# Nanobody design against holo-[acyl-carrier-protein] synthase from Planctomycetia

Target sequence: MEIIGMGSEIIECLRIRRMIERHGEFFLLRVYTMDEIEDCQQRRQSTELFAARWAAKEAVYRSIGTPWRRGLAWTDVEIRYSSEGEPHVQLRGMAKELSERRGVQTIRLTTAFCRAYATATSLALGGGAKPSIPPSETD

Starting nanobody, numbered sequentially along the chain: QVQLQESGGGLVQPGGSLRLSCAASGSTFGILLMGWYRQPPGKQREWVATIFRRGIIYYADSVKGRFAISRDNAKNTVYLQMNDLKPEDTAVYYCNALYSGESSWGQGTQVTVSS

The two are predicted to dock like this:
Amino acid sequence: MEIIGMGSEIIECLRIRRMIERHGEFFLLRVYTMDEIEDCQQRRQSTELFAARWAAKEAVYRSIGTPWRRGLAWTDVEIRYSSEGEPHVQLRGMAKELSERRGVQTIRLTTAFCRAYATATSLALGGGAKPSIPPSETD
Amino acid sequence: QVQLQESGGGLVQPGGSLRLSCAASGSTFGILLMGWYRQPPGKQREWVATIFRRGIIYYADSVKGRFAISRDNAKNTVYLQMNDLKPEDTAVYYCNALYSGESSWGQGTQVTVSS
Repeated sequence: MEIIGMGSEIIECLRIRRMIERHGEFFLLRVYTMDEIEDCQQRRQSTELFAARWAAKEAVYRSIGTPWRRGLAWTDVEIRYSSEGEPHVQLRGMAKELSERRGVQTIRLTTAFCRAYATATSLALGGGAKPSIPPSETD
Repeated sequence: QVQLQESGGGLVQPGGSLRLSCAASGSTFGILLMGWYRQPPGKQREWVATIFRRGIIYYADSVKGRFAISRDNAKNTVYLQMNDLKPEDTAVYYCNALYSGESSWGQGTQVTVSS
């Protein structure tokens, strides 16, 4: 597999806290899936977890060939963590379509945070934009 | 700071009903959502239902149609009406509130469904 793209993002956790305080459920529902909201709110460090997911979504979009822009949904990129803390990416809608057009087969993601900052790095892997098959044209 | 107090748990037969209450006190300004979780014996805590400040409601698939979450804003209290209870609904039920990017948990109330 080849590296098709890579993206990273850092955000101040305080900025996420301010967005939650100012916009409430409108901010939360615009950016996060319900599963993500439930996962974050189970923990005392919920702001840092929201920030980490925000950074992850931006990093994922960058890695599949476009930063986030109007017309793309934040919720089309869902970040889930295993019981051991490993992040996984689920793509939907336009995000999934864009990734497939780029030849992305898998996305590797890492996230980290501290009290002040959250960061994420995303690596999009696959066979590039070229047709993967048919190989019948072996000339 | 927000403090949460659950009540209303108990023993009930299959097919029965219970109503849980969660009263919020302290600095309740800024609560964005409140919800219910449950922890069945020997299992991980799982989400049940959420109500947002502006009234949007979500349910887990396992309880949809049987449970109803509601809110009394004057009392800062959220309720969970549980109907058609089944043995698999047996769990400690916890209330949760999200405010200012932080969350608070209640102590839990036991619900036991058995014949």

All structures and binding outcomes here are computed predictions, not measurements.

## CDR3 and its surroundings

Trial 1 makes the CDR3 mutation S103I in the starting nanobody, which serves as the first baseline. Predicted affinity is lower. The serine rests against the target's Q41 and hydrogen bonds to its backbone, whereas the variant cannot be placed reliably on the target. Isoleucine has no polar group in its side chain, so losing that bond is a plausible cause.

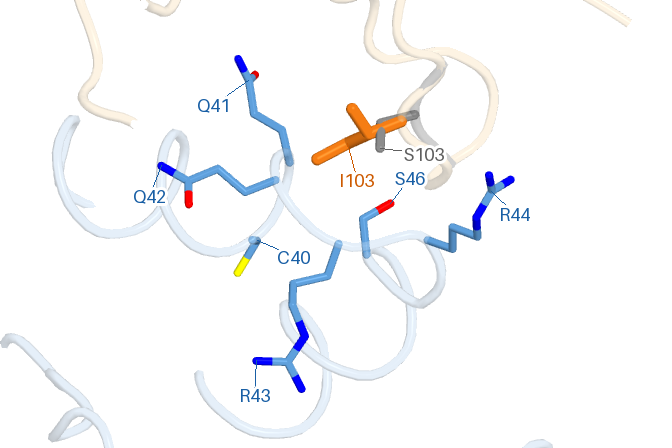
S103I overlaid on the baseline pose near target Q41, Q42 and R43, with the old side chain in gray, the new one in orange and target residues in blue. Each close-up shows one of several predicted models, with close polar atoms joined by dashes; a bond that most other predictions lack is treated as absent in the text.

Trial 2 pairs L32F in CDR1 with G101L in CDR3, and computed binding is essentially unchanged. F32 keeps the leucine's contact with target I20 but leaves G24. L101 lies against target R17, I20 and T47 and retains the backbone hydrogen bond to S46, while giving up those to T47. Elsewhere, nanobody R54 gains a salt bridge to target E25, and nanobody L98 loses contact with target F50. The gains and losses may cancel.

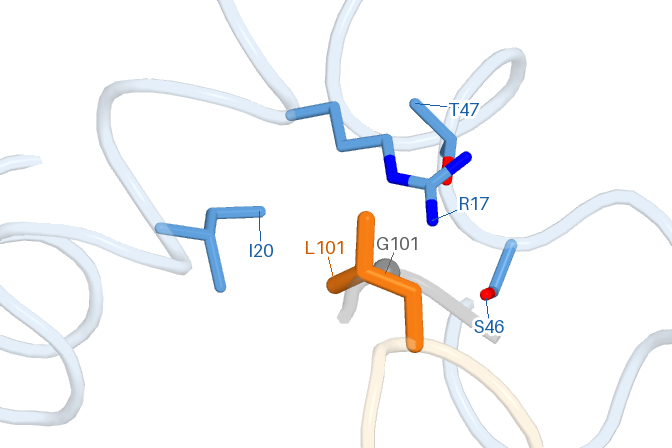
G101L with target R17, I20, S46 and T47.

Trial 3 combines L98T and S100W, both in CDR3. The variant underperforms in silico. In the baseline, L98 sits against target Q41 and F50, and S100 only grazes target R17, E21 and T47. No dependable pose emerges after the change. Threonine may offer too little nonpolar surface, or tryptophan may be too bulky, but the two effects cannot be separated.

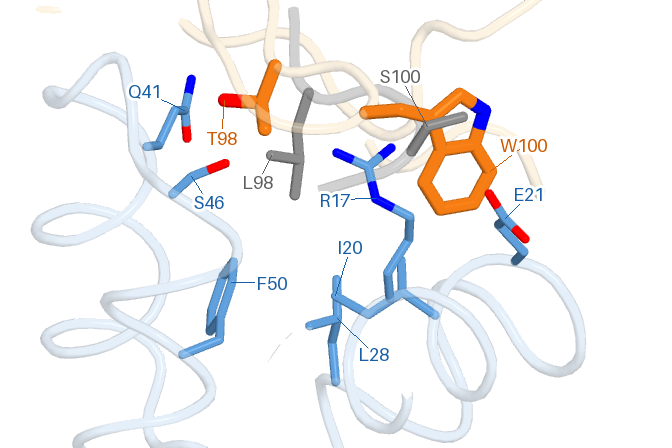
L98T and S100W among target R17, E21, Q41 and F50.

Trial 4 tests S103N, and the predicted effect is neutral. Like serine, asparagine leans on target Q41 and hydrogen bonds to its backbone. Nanobody I56 also picks up a contact with target L29. Together with S103I, this suggests that position 103 suits a small polar side chain able to donate a hydrogen bond.

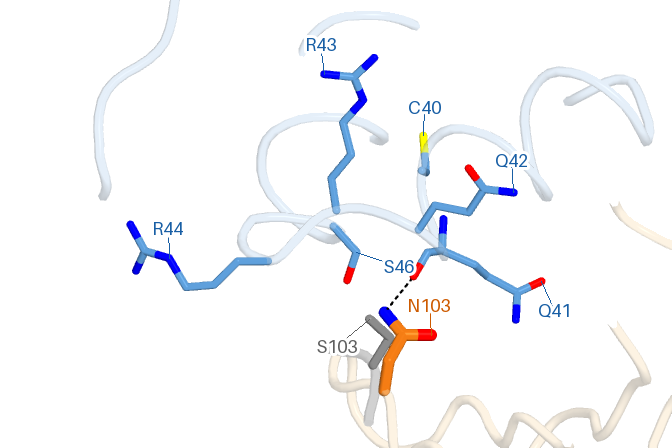
S103N beside target Q41, Q42 and R43.

Trial 5 introduces E102Q in CDR3, which leaves predicted affinity about level. The glutamate makes only marginal contact with target R17, R44 and S46, so its charge may matter little in this baseline. The variant's pose is uncertain, however, and the glutamine's contacts are unknown.

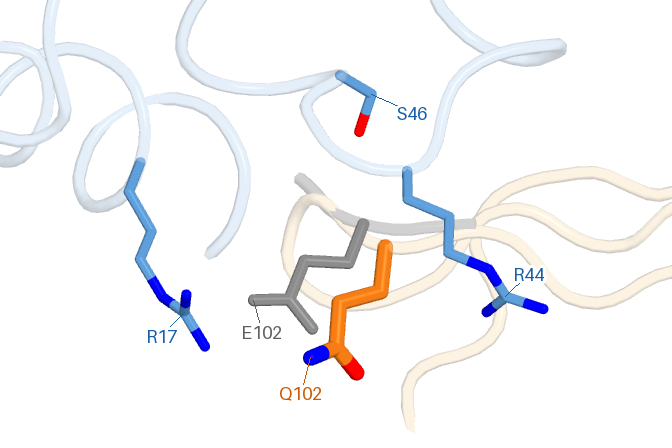
E102Q near target R17, R44 and S46.

In trial 6, the mutation is G101N. Computed binding goes down. The glycine uses its backbone to hydrogen bond with target S46 and T47, and the asparagine variant has no trustworthy pose. A side chain here might disturb that close approach, but leucine is tolerated alongside L32F, so size alone is an incomplete explanation.

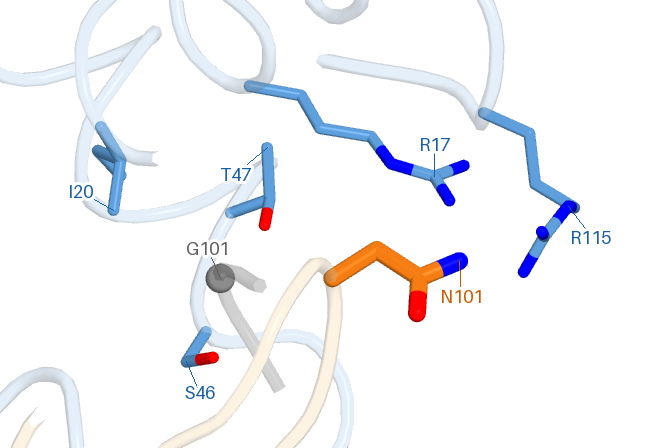
G101N with target R17, I20, S46 and T47.

## CDR2 and the neighbouring loops

Trial 7 makes I56F in CDR2, and predicted binding is weaker. The isoleucine sits at the rim of the interface, just brushing target E25 and L29. With phenylalanine, the complex cannot be modelled with confidence. The ring may fit poorly here, though such faint original contacts do little to explain the result.

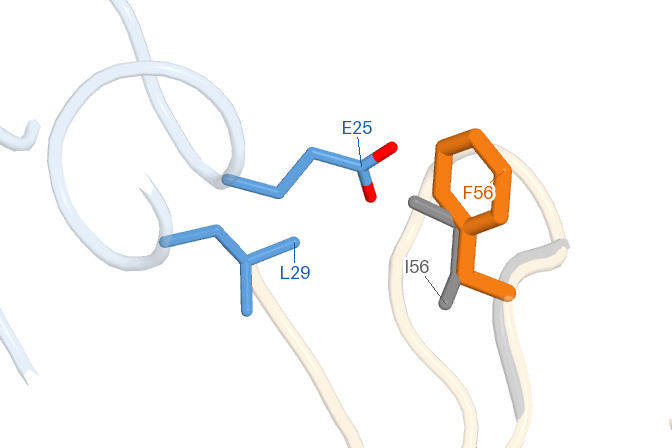
I56F overlaid on the baseline pose next to target E25 and L29.

Trial 8 brings together L98P and G101D in CDR3. The variant performs on a par with the baseline in silico. P98 still meets target Q41 but no longer reaches F50, and D101 has no persistent contact in place of the glycine's bonds to target S46 and T47. Meanwhile, nanobody L32 gains target L28, and nanobody L33 gains target Q41. These CDR1 contacts may compensate, and the bonds at position 101 appear dispensable in this setting.

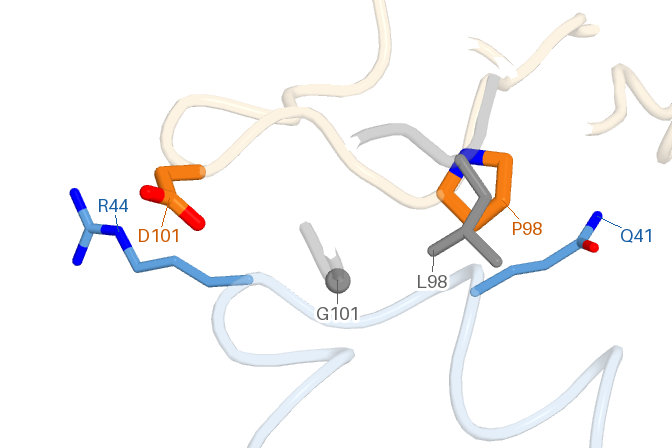
L98P and G101D near target Q41 and R44, with the baseline nanobody overlaid on the new pose.

Trial 9 places F52E in CDR2. The predicted effect is negative. The phenylalanine covers target E25, L29 and M34, a largely nonpolar surface, and the variant yields no reliable pose. Glutamate would put a charge against the leucine and methionine, close to the like-charged E25, which is probably unfavorable.

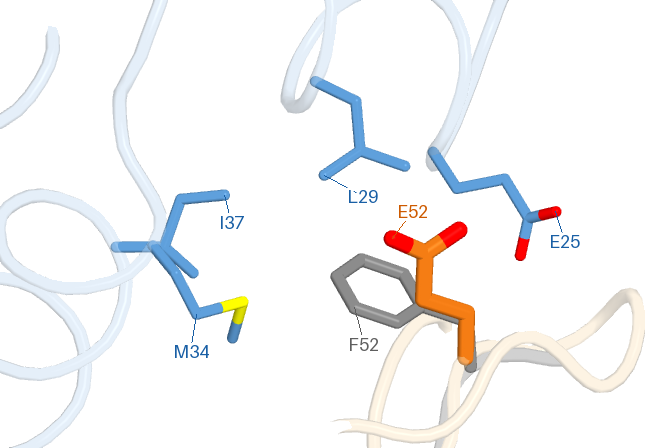
F52E overlaid on the baseline pose, facing target E25, L29, M34 and I37.

Trial 10 combines L32I in CDR1 with R53K in CDR2, and predicted affinity is higher. Residue 32 shifts from target I20 and G24 to G24 and E25, where a loop meets a helix. K53 keeps both the arginine's positive charge and its backbone hydrogen bond to target E25. The branched isoleucine may fit this corner more closely, but neither mutation is tested alone, so neither can take the credit. Both are carried into the new baseline.

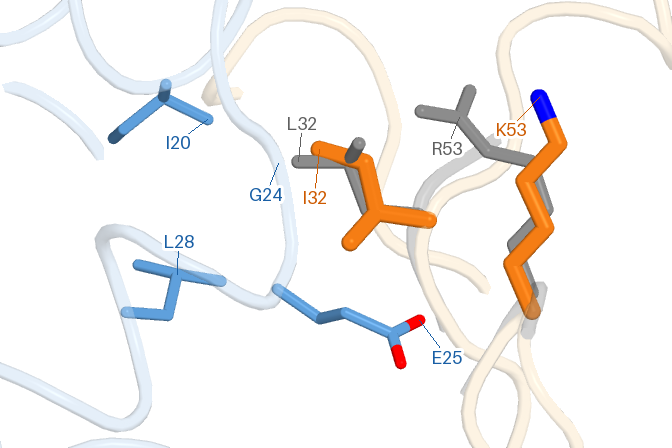
L32I and R53K with target I20, G24, E25 and L28.

With F52K in trial 11, predicted binding is much weaker. The phenylalanine's contacts with target E25, L29 and M34 again give way to an uncertain pose. Lysine could in principle pair with E25, yet both charges now fare poorly at this position. The likely requirement is therefore nonpolar cover for target L29 and M34.

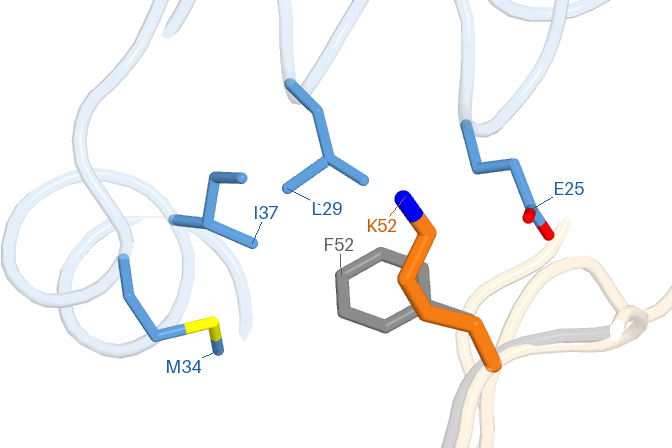
F52K overlaid on the baseline pose, facing target E25, L29, M34 and I37.

Trial 12 makes A97G in CDR3. Computed binding holds roughly steady. Alanine and glycine both only skim target Q41, so the methyl group probably contributes little to the interface. Nearby, nanobody L98 settles against Q41, while nanobody S103 loses a hydrogen bond to the backbone of target R43. The baseline keeps its alanine.

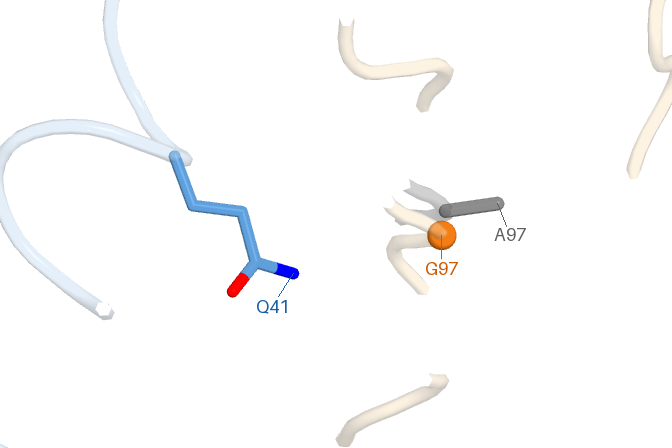
A97G beside target Q41.

Trial 13 tests R54S in CDR2, and computed binding goes up sharply. The arginine lies along target E25 and F26 and bonds to E25 through its backbone. Serine gives up the packing, keeps the backbone bond and adds a side-chain hydrogen bond to E25. A short hydroxyl-bearing side chain may hold this glutamate more precisely than a long, flexible cation, and with less motion to lose on binding. As in trial 12, nanobody L98 gains target Q41 and nanobody S103 loses its bond to target R43, so those shifts are unlikely to explain the gain. R54S joins the baseline.

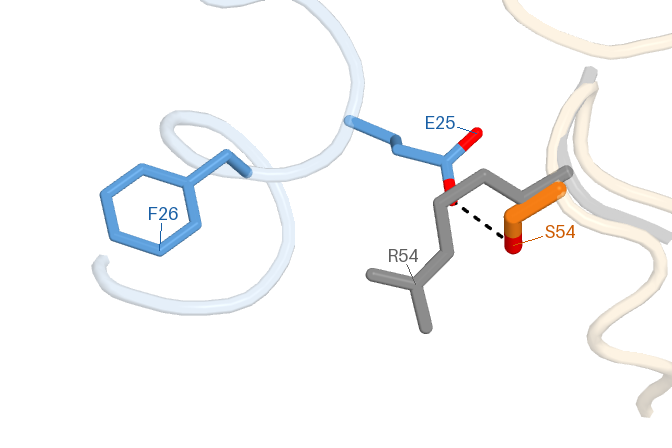
R54S with target E25 and F26.

## The surface around target M34 and F50

Trial 14 introduces T50I in CDR2. The variant underperforms in silico by a wide margin. Threonine and isoleucine both touch target M34, so the contacts do not account for the drop. One possibility is that the larger, wholly nonpolar side chain sits badly near the polar target residues E38 and Q41.

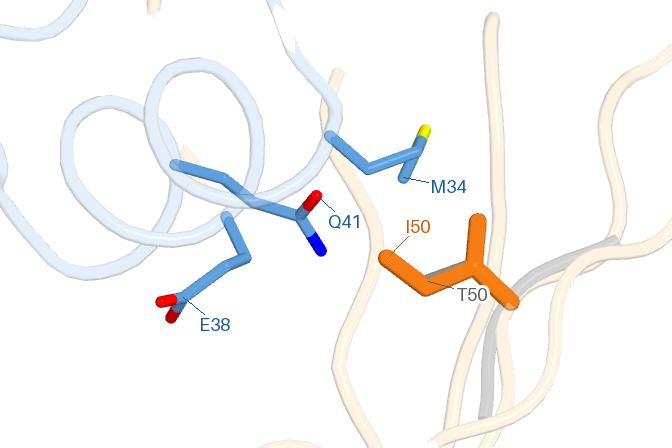
T50I with target M34, E38 and Q41.

Trial 15 pairs Y58L in CDR2 with L98M in CDR3, and predicted affinity is far lower. In the baseline, Y58 lies over target L29 and M34, and L98 meets target Q41 and F50. The variant has no well-defined placement. Both replacements are hydrophobic, which suggests that shape matters too, but the loss could come from either site or both.

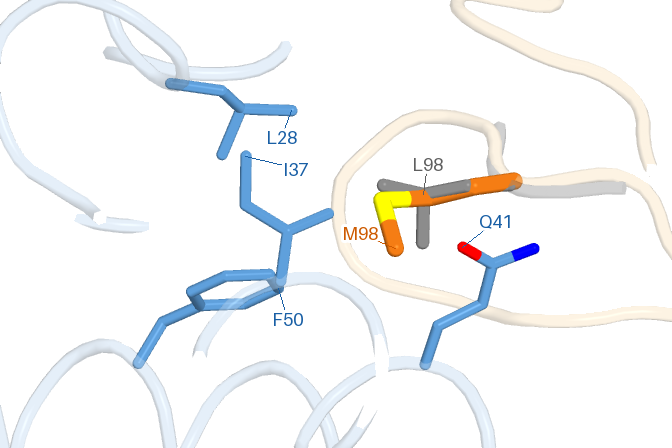
L98M near target L28, I37, Q41 and F50.

Trial 16 makes Y58W on its own, with a negative predicted effect. Tryptophan keeps the tyrosine's contacts with target L29 and M34 and extends to I37, and nanobody N96 gains packing against target Q41. However, nanobody T50 and F52 both lose contact with M34. The larger ring seems to gain surface at the expense of its neighbours.

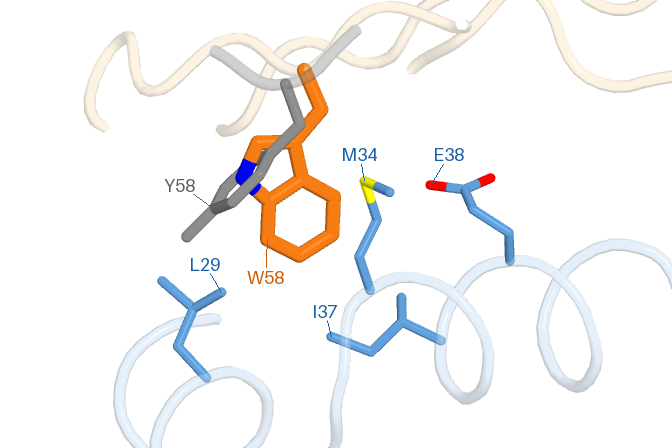
Y58W with target L29, M34, I37 and E38.

In trial 17, CDR3 receives L98F. Predicted binding is stronger. Phenylalanine keeps the leucine's contacts with target Q41 and F50 and also reaches L28, so its broad ring probably fills this hydrophobic site more fully. The rest of the loop adjusts: nanobody G101 trades its backbone bonds with target T47 for one with S46, and nanobody S103 gains a hydrogen bond to the side chain of target Q41. L98F is carried forward.

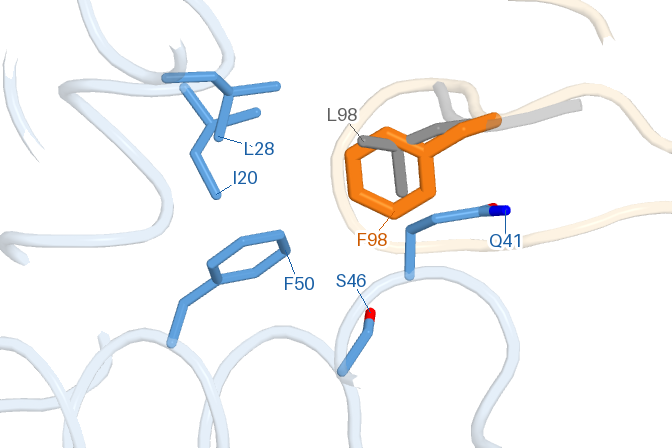
L98F among target I20, L28, Q41, S46 and F50.

Trial 18 tests F52V, and computed binding goes down. Valine still touches target E25 but falls short of L29 and M34, and nanobody T50 also loses M34. New hydrogen bonds from nanobody Y37 and T50 to target E38, along with Y37 packing on that residue, apparently do not make up the difference. Read with F52E and F52K, this suggests that position 52 needs to be large as well as nonpolar.

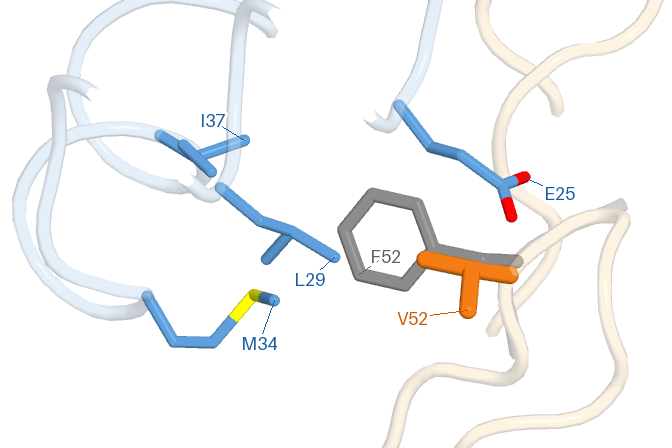
F52V with target E25, L29, M34 and I37.

## The resulting interface

The best design is the baseline set in trial 17, carrying L32I, R53K, R54S and L98F. Its predicted affinity is much higher than that of the starting nanobody, and its interface is modelled with confidence.

Final sequence: QVQLQESGGGLVQPGGSLRLSCAASGSTFGIILMGWYRQPPGKQREWVATIFKSGIIYYADSVKGRFAISRDNAKNTVYLQMNDLKPEDTAVYYCNAFYSGESSWGQGTQVTVSS

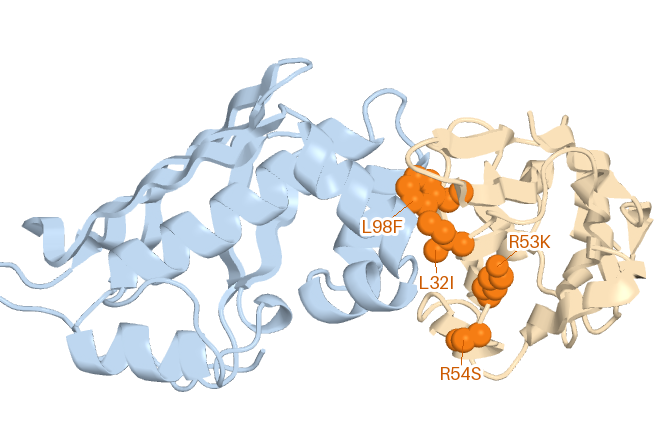
The whole final complex, with the target in pale blue, the nanobody in pale orange and the side chains that differ from the start as orange spheres.

## What the target wants from a binder

The predictions favor well-fitted aromatic side chains on the target's nonpolar helical surfaces. Nanobody F52 and Y58 cover target L29 and M34, with T50 and framework W47 also meeting M34. Nanobody F98 fills the site formed by target L28, Q41 and F50.

At target E25, the predictions favor backbone hydrogen bonds from nanobody positions 53 and 54, with serine at 54 adding its hydroxyl. I32 and K53 are favored as a pair. Target Q41 takes polar partners, namely nanobody Y37, N96 and S103, and asparagine is an acceptable substitute at 103. Framework Y37 and W105 rest against target Q42. In the final model, nanobody S100 and G101 make backbone bonds to target R17 and S46 respectively, and nanobody E102 forms a salt bridge with R17, although earlier trials suggest some latitude at 101 and 102.

The predictions argue against a charged or small residue at nanobody position 52, isoleucine at 50 or 103, phenylalanine at 56, tryptophan at 58 and asparagine at 101. The pairs L98T with S100W and Y58L with L98M are also disfavored. Among the single mutations, added hydrophobic bulk improves computed binding only at position 98, where it reaches new nonpolar surface on the target.